A nanobody against a putative tick ribonuclease P subunit

The starting design was a nanobody modelled against the putative ribonuclease P 14 subunit from Ixodidae, the hard ticks. It sat across a set of strands and their adjoining loops, touching the target with all three CDRs. The structures here were computed, and the effects on binding, however believable, are predictions and not measurements.

Target sequence: MANPKNNFHIVCRPQYVYMDASLNFEEPQEDIDASIFKFVIVQALKKLFGEVGASVTVDVLRFRESDLRAYLRVRSSNLVRLWSSLTLASSYNGKPCFFRIYKVKLLLQPF

Starting nanobody: QVQLQESGGGLVQAGGSLRLSCAVSGSNDIIFEVGWYRQAPGKQREFVASIDDDGDTTYRDSVKGRFTISRDNAKNTVYLQMNSLKPEDTAVYYCNALIIARRNLGRSYDYWGQGTQVTVSS

The predicted pose of the binder on its target:
């Protein structure tokens, strides 16, 4: 049996993840607002995970039209789904694009 | 309750400098990001610079190298040092804070200051 100190962990589970990301087009696109930005994210999730992906709640915070950049808030259980979907996203409406992920912040809440 | 108090605006000649301050008070929640925005008459409000709780900074391209954002966590105050000011920097500058509720990390709030005028004469 392991040392009791090794078996007792202080459990701080991150409940939410804040991801700093931007949407980048190879050819500049006009009129990309927050709604289109979120739609691209939802479509990326749906493409990779089907309707399970489409059901992931992604909140878009602090969206900037100038550089198509925002914080994306998701529950921690969906981080891998979101991250992989954004990484694989390659087009919107036939236009080549990609997401750049600047930072992933795990906020911890004591149990 | 949460209050954002801007200061440091004024009139300055082109090439001059100003330092803006934004003091955040009235919250025990997480001050996740503080940013500066500006609005010139007849134009839309635009992003200038931000600093997050880790100290990472972001700048709009037109101010990069001239403006520096910094944070004093002991005072809950964010500064915008504006150097080499140009007439096109003339605007009302607003402080904005994204605050995340400590008791529910899925809840966030945006708070805005009342703004401080910066006027750069040629």
């Amino acid at each position: 049996m392991a040392n009791p100190k090794n078996n007792f962990h202080i459990v701080c589970r991150p409940q939410y993840v804040y991801m700093d990301a931007s949407l980048n087009f190879e050819e500049p696109q006009e009129d990309i607002d927050a709604s289109i930005f979120k739609f691209v994210i939802v479509q990326a999730l749906k493409k990779l995970f089907g309707e399970v992906g489409a059901s992931v709640t992604v909140d878009v915070l602090r969206f900037r039209e100038s550089d198509l950049r925002a914080y994306l808030r998701v529950r921690s259980s969906n981080l891998v789904r979101l991250w992989s979907s954004l990484t694989l996203a390659s087009s919107y409406n036939g236009k080549p694009c990609f997401f750049r992920i600047y930072k992933v912040k795990l906020l911890l809440q004591p149990f | 309750q949460v209050q954002l108090q801007e200061s440091g605006g004024g009139l300055v000649q082109a090439g001059g400098s100003l330092r803006l301050s934004c003091a955040v008070s009235g919250s025990n929640d997480i001050i996740f990001e503080v940013g500066w925005y500006r609005q010139a008459p007849g134009k839309q409000r635009e992003f200038v610079a931000s600093i997050d709780d880790d100290g990472d900074t972001t700048y709009r391209d037109s101010v990069k190298g001239r403006f520096t954002i910094s944070r004093d966590n002991a005072k809950n105050t964010v500064y915008l040092q504006m150097n080499s000011l140009k007439p096109e920097d003339t605007a009302v500058y607003y402080c904005n804070a994204l605050i995340i509720a400590r008791r529910n990390l899925g809840r966030s709030y945006d708070y805005w200051g009342q703004g401080t005028q910066v006027t750069v004469s040629s």

Residues are numbered sequentially along each chain, without an antibody scheme, and belong to the nanobody unless marked as the target's. In CDR1, F32 lay against target Y18, Y71, K105 and L107. The CDR2 aspartates D52, D53, D54 and D56 faced target K103 and K105, while E33 and CDR3's D110 formed salt bridges with target R62. The rest of CDR3 reached toward target Y18, R73 and the C-terminal tail. This design began as the current lead, against which each mutant was compared.

The first mutant, F32D, was predicted to bind much more weakly. It yielded no reliable pose. A ring nestled among target tyrosines, a leucine and a lysine had become a small charged group, which is probably costly to bury there.

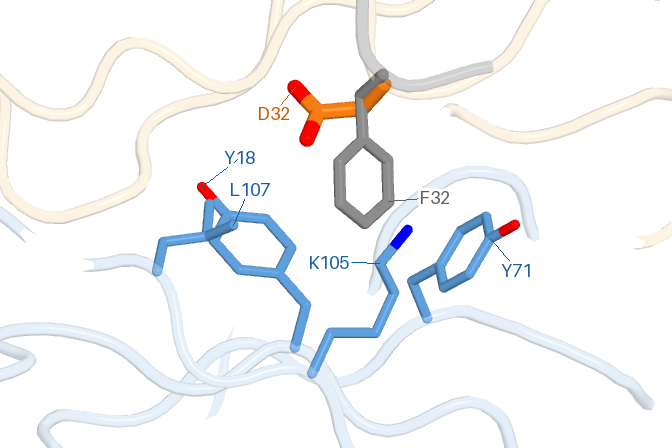
F32D overlaid on the earlier pose beside target Y18, Y71, K105 and L107, with the old side chain gray, the new one orange and target residues blue. Only one of the repeated predictions is pictured each time, with dashes for its possible hydrogen bonds; the text follows the consensus of the predictions, so the two can differ.

G106P/S108T, in CDR3, underperformed in silico. Proline kept the backbone hydrogen bond to target R73, but threonine gave up serine's hydrogen bond to that arginine and leaned on target L61. The pose shifted, and I100 and L105 left target L107. A stiffer loop may have fitted less well, though either substitution could be responsible.

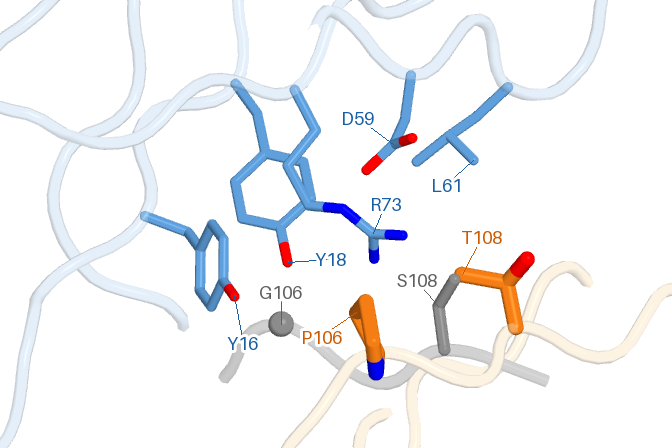
G106P/S108T near target Y16, Y18, D59, L61 and R73.

With G35T/R107P, in CDR1 and CDR3, predicted binding was weaker. The original residues only grazed target R62 and R73, and their replacements made no lasting contact. Yet the nanobody moved, and L105 lost its hold on target Y18 and L107, suggesting an indirect effect through loop shape.

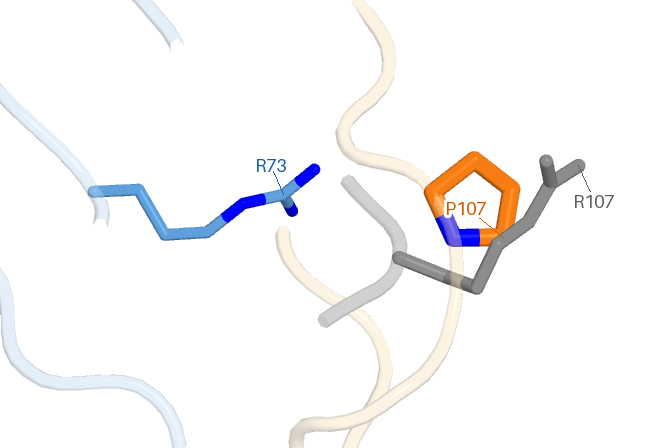
R107P beside target R73.

E33Q/D52S was predicted to diminish binding. Salt bridges from E33 to target R62, and from D52 to target K103 and K105, gave way to neutral hydrogen bonds with target R62 and K105. Position 33 also lost target Y71. Removing acids from so basic a surface is a plausible cause, although their shares cannot be separated.

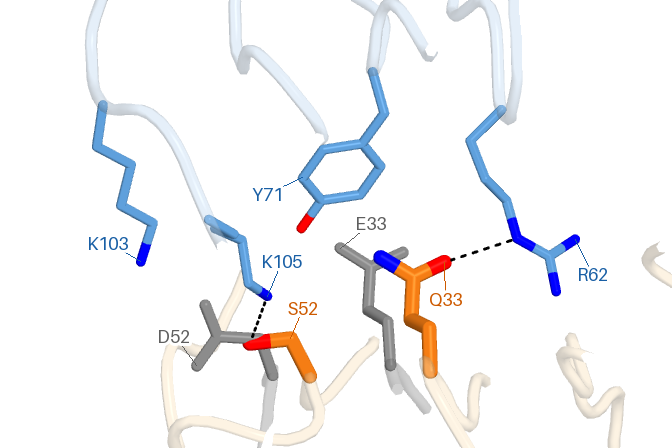
E33Q/D52S with target R62, Y71, K103 and K105.

F32I/D52W was predicted to bind far worse. Isoleucine merely brushed target L107, leaving the ring's other partners behind. Tryptophan settled against target Y71 but could not replace the salt bridges, and L98 lost contact with that tyrosine.

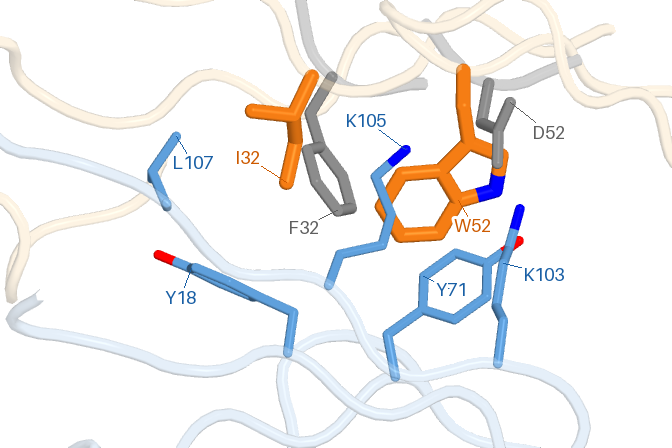
F32I/D52W among target Y18, Y71, K103, K105 and L107.

F32L/T58Y underperformed in silico. Leucine retained target Y18, Y71 and K105 but not L107, making it an apparently incomplete substitute for the ring. In CDR2, Y58 rested on target R69, which threonine had hardly reached. E33 meanwhile lost its hydrogen bond to target Y71 and came close to the like-charged target D20.

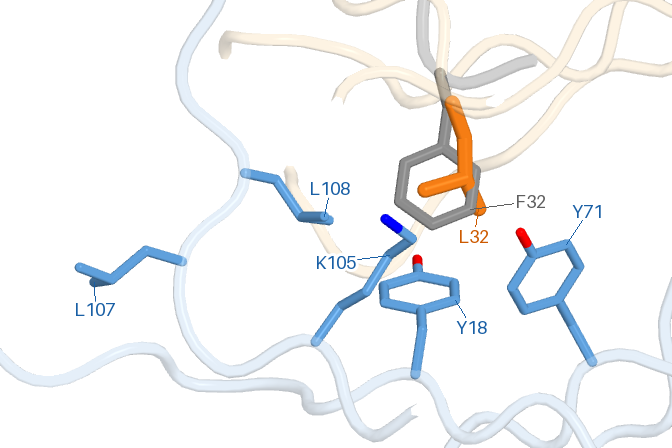
F32L with target Y18, Y71, K105, L107 and L108.

D53H/T58G left predicted binding about the same. Histidine traded the salt bridge with target K105 for a hydrogen bond to the backbone of target L106 and contact with target L107. Position 58 stayed peripheral. D56 picked up target K105 while D52 and D54 lost their bridges to target K103, so gains and losses may have cancelled.

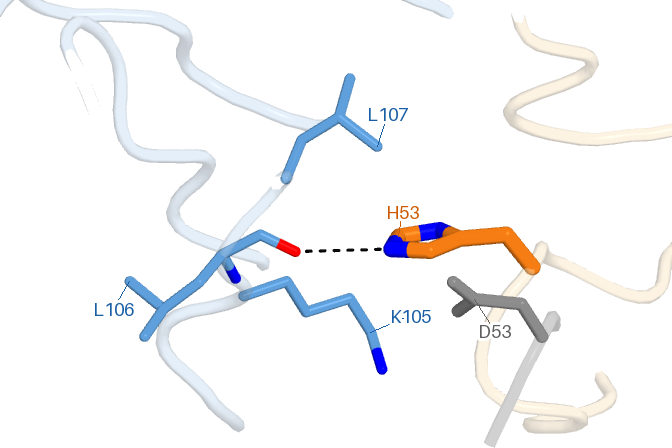
D53H beside target K105, L106 and L107.

For T58Y/A97D, predicted binding was much weaker. Neither original residue had much target contact, and the mutant gave no dependable pose to interpret. Aspartate at the base of CDR3 may have disturbed the loop's support, but it was not tested alone.

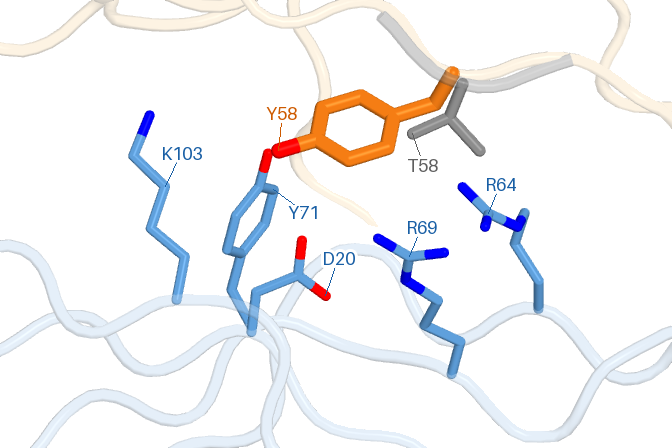
T58Y overlaid on the earlier pose near target D20, R64, R69, Y71 and K103.

N96S/S108N, both in CDR3, was predicted to bind more tightly. Serine preserved asparagine's hydrogen bond to target R62 and added one involving the backbone, perhaps because a shorter side chain allowed a closer approach. Position 108 exchanged its hydrogen bond to target R73 for contact with target L61, and E33 lost its hydrogen bond to target Y71. Both substitutions were carried forward in the new lead.

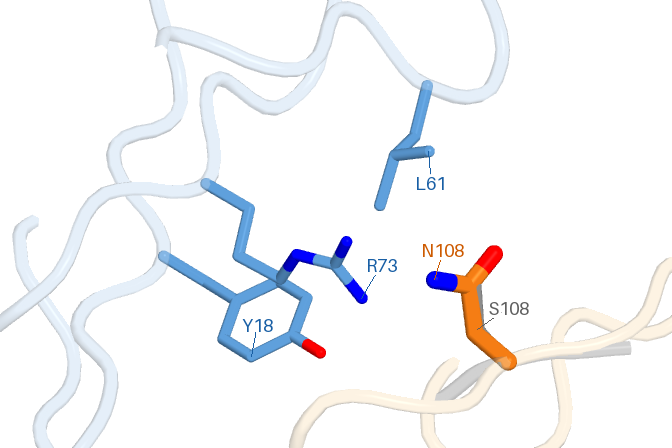
S108N near target Y18, L61 and R73.

Against that lead, F32S/R107N was predicted to bind worse. Serine scarcely met target Y71 and L108, whereas the ring had covered target Y18, Y71 and K105. N107 reached target F63 in a different pose, consistent with the loss of an anchor at position 32.

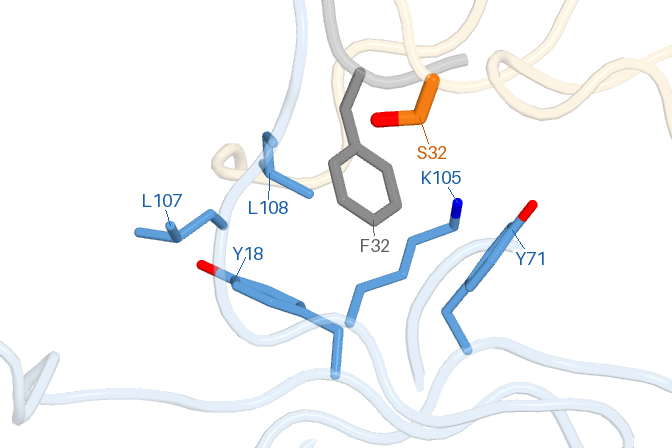
F32S with target Y18, Y71, K105, L107 and L108.

L98P underperformed by a wide margin in silico. This CDR3 leucine had lain against both target R62 and Y71, and proline kept only the arginine as the nanobody docked differently. Proline has less reach and constrains the backbone, and either property could have mattered.

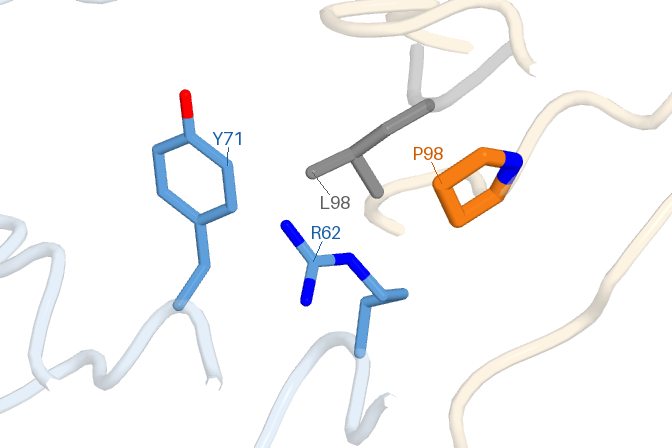
L98P beside target R62 and Y71.

D53F was predicted to boost binding. Phenylalanine gave up a salt bridge to lie against target K105 and L107. Lysine has a long hydrocarbon stem, so together with the leucine it probably offered a good surface for a nonpolar ring, more so than for the polar histidine tried earlier. D52 and D56 gained bridges to the lysine's charged tip, and I30 reached target L107. Although some contacts went, including D54's bridge to target K103, this mutant became the current lead.

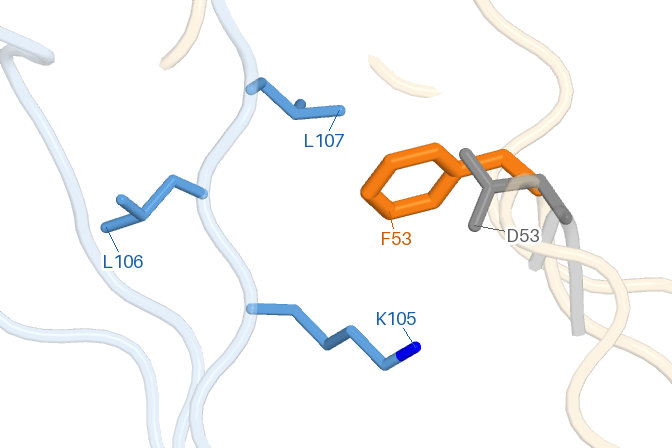
D53F with target K105, L106 and L107.

With D52N/R107D, predicted binding was essentially unchanged, and the lead stayed. Asparagine swapped the salt bridge to target K105 for a hydrogen bond to target Y71, while position 107 remained all but out of contact. The charge on D52 seemed dispensable in this setting, possibly because D54 and D56 still served the lysine.

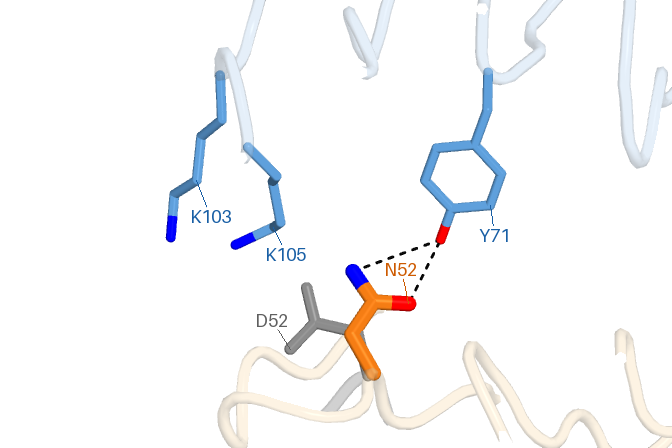
D52N near target Y71, K103 and K105.

F32A/D52V was predicted to bind much worse. It removed both the ring resting on target Y18, Y71 and L107 and an acid paired with target K105, and no trustworthy pose emerged. Given F32D, the missing ring was a likely contributor, though valine may have added to the damage.

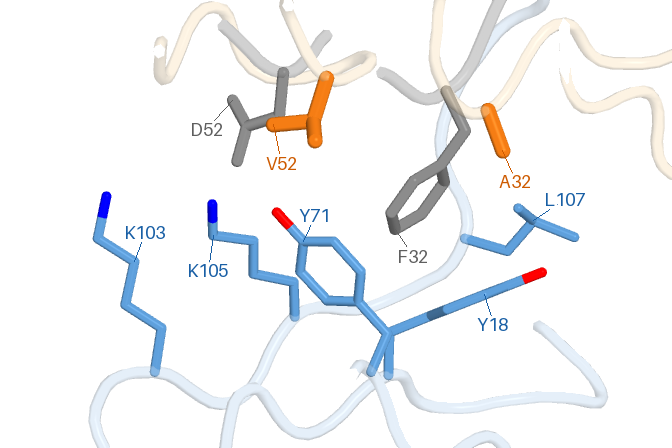
F32A/D52V overlaid on the earlier pose among target Y18, Y71, K103, K105 and L107.

N108R was predicted to diminish binding sharply. In the current lead, asparagine touched target L61 and also hydrogen-bonded to target R73. Arginine kept the leucine contact but put a positive charge beside target R73, so repulsion is the natural inference. I100 also lost target Y18.

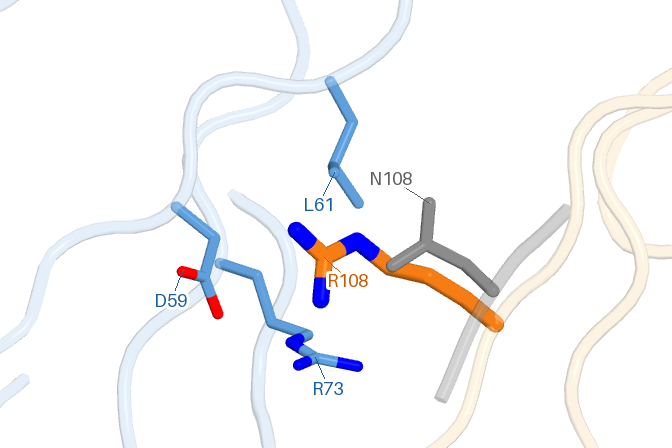
N108R with target D59, L61 and R73.

S96N, restoring the original residue, was predicted to bind far more weakly. Asparagine still hydrogen-bonded to target R62, but the backbone bond vanished and L98 left target L61. Because this substitution stood alone, it showed that serine mattered in the current lead, probably by letting CDR3 sit snugly against the arginine.

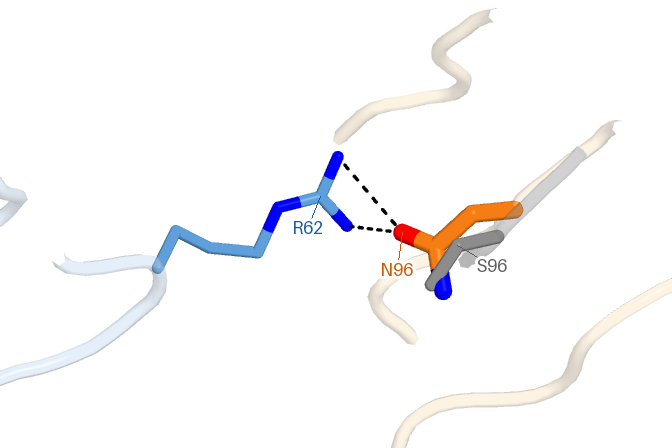
S96N beside target R62.

E33Y/D110S greatly underperformed in silico. Both acids had formed salt bridges with target R62. Tyrosine lay against target R62 and Y71 without supplying a charge, and serine hardly reached the arginine. S96 lost its backbone bond there too, and N108 lost target L61 and R73. Like E33Q/D52S, this suggested that target R62 needs acidic partners, without showing which matters more.

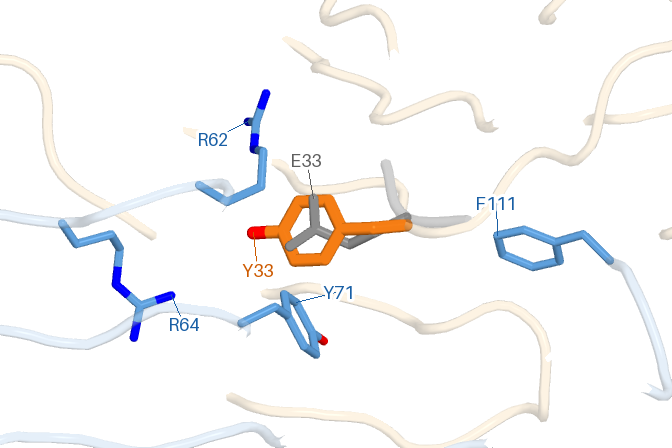
E33Y near target R62, R64, Y71 and F111.

The best design overall carried D53F/N96S/S108N. It had a confidently modelled interface and was predicted to bind much better than the start.

Final nanobody: QVQLQESGGGLVQAGGSLRLSCAVSGSNDIIFEVGWYRQAPGKQREFVASIDFDGDTTYRDSVKGRFTISRDNAKNTVYLQMNSLKPEDTAVYYCSALIIARRNLGRNYDYWGQGTQVTVSS

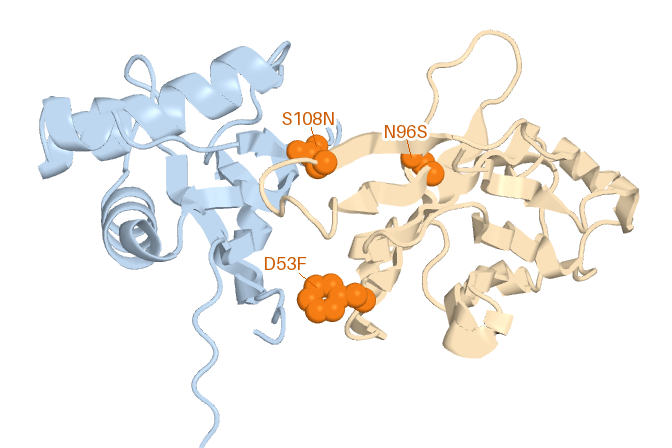
The final complex, with the target pale blue, the nanobody pale orange and side chains differing from the start shown as orange spheres.

For this target, the predictions favor nonpolar packing surrounded by well-placed polar groups. They favor phenylalanine at position 32 against target Y18, Y71 and L107, another at 53 against target K105 and L107, and leucine at 98 against target L61 and R62. Around target R62, they favor the acids at 33 and 110 with a small serine at 96. Position 108 suits a neutral polar residue such as asparagine beside target R73. D54 and D56 complement the target's lysines, though neither was varied, and position 52 appears to tolerate asparagine.

The predictions disfavor replacing the ring at 32, stripping the acids around target R62, restoring asparagine at 96 and placing a positive charge at 108. They also argue against proline in CDR3, most clearly at 98.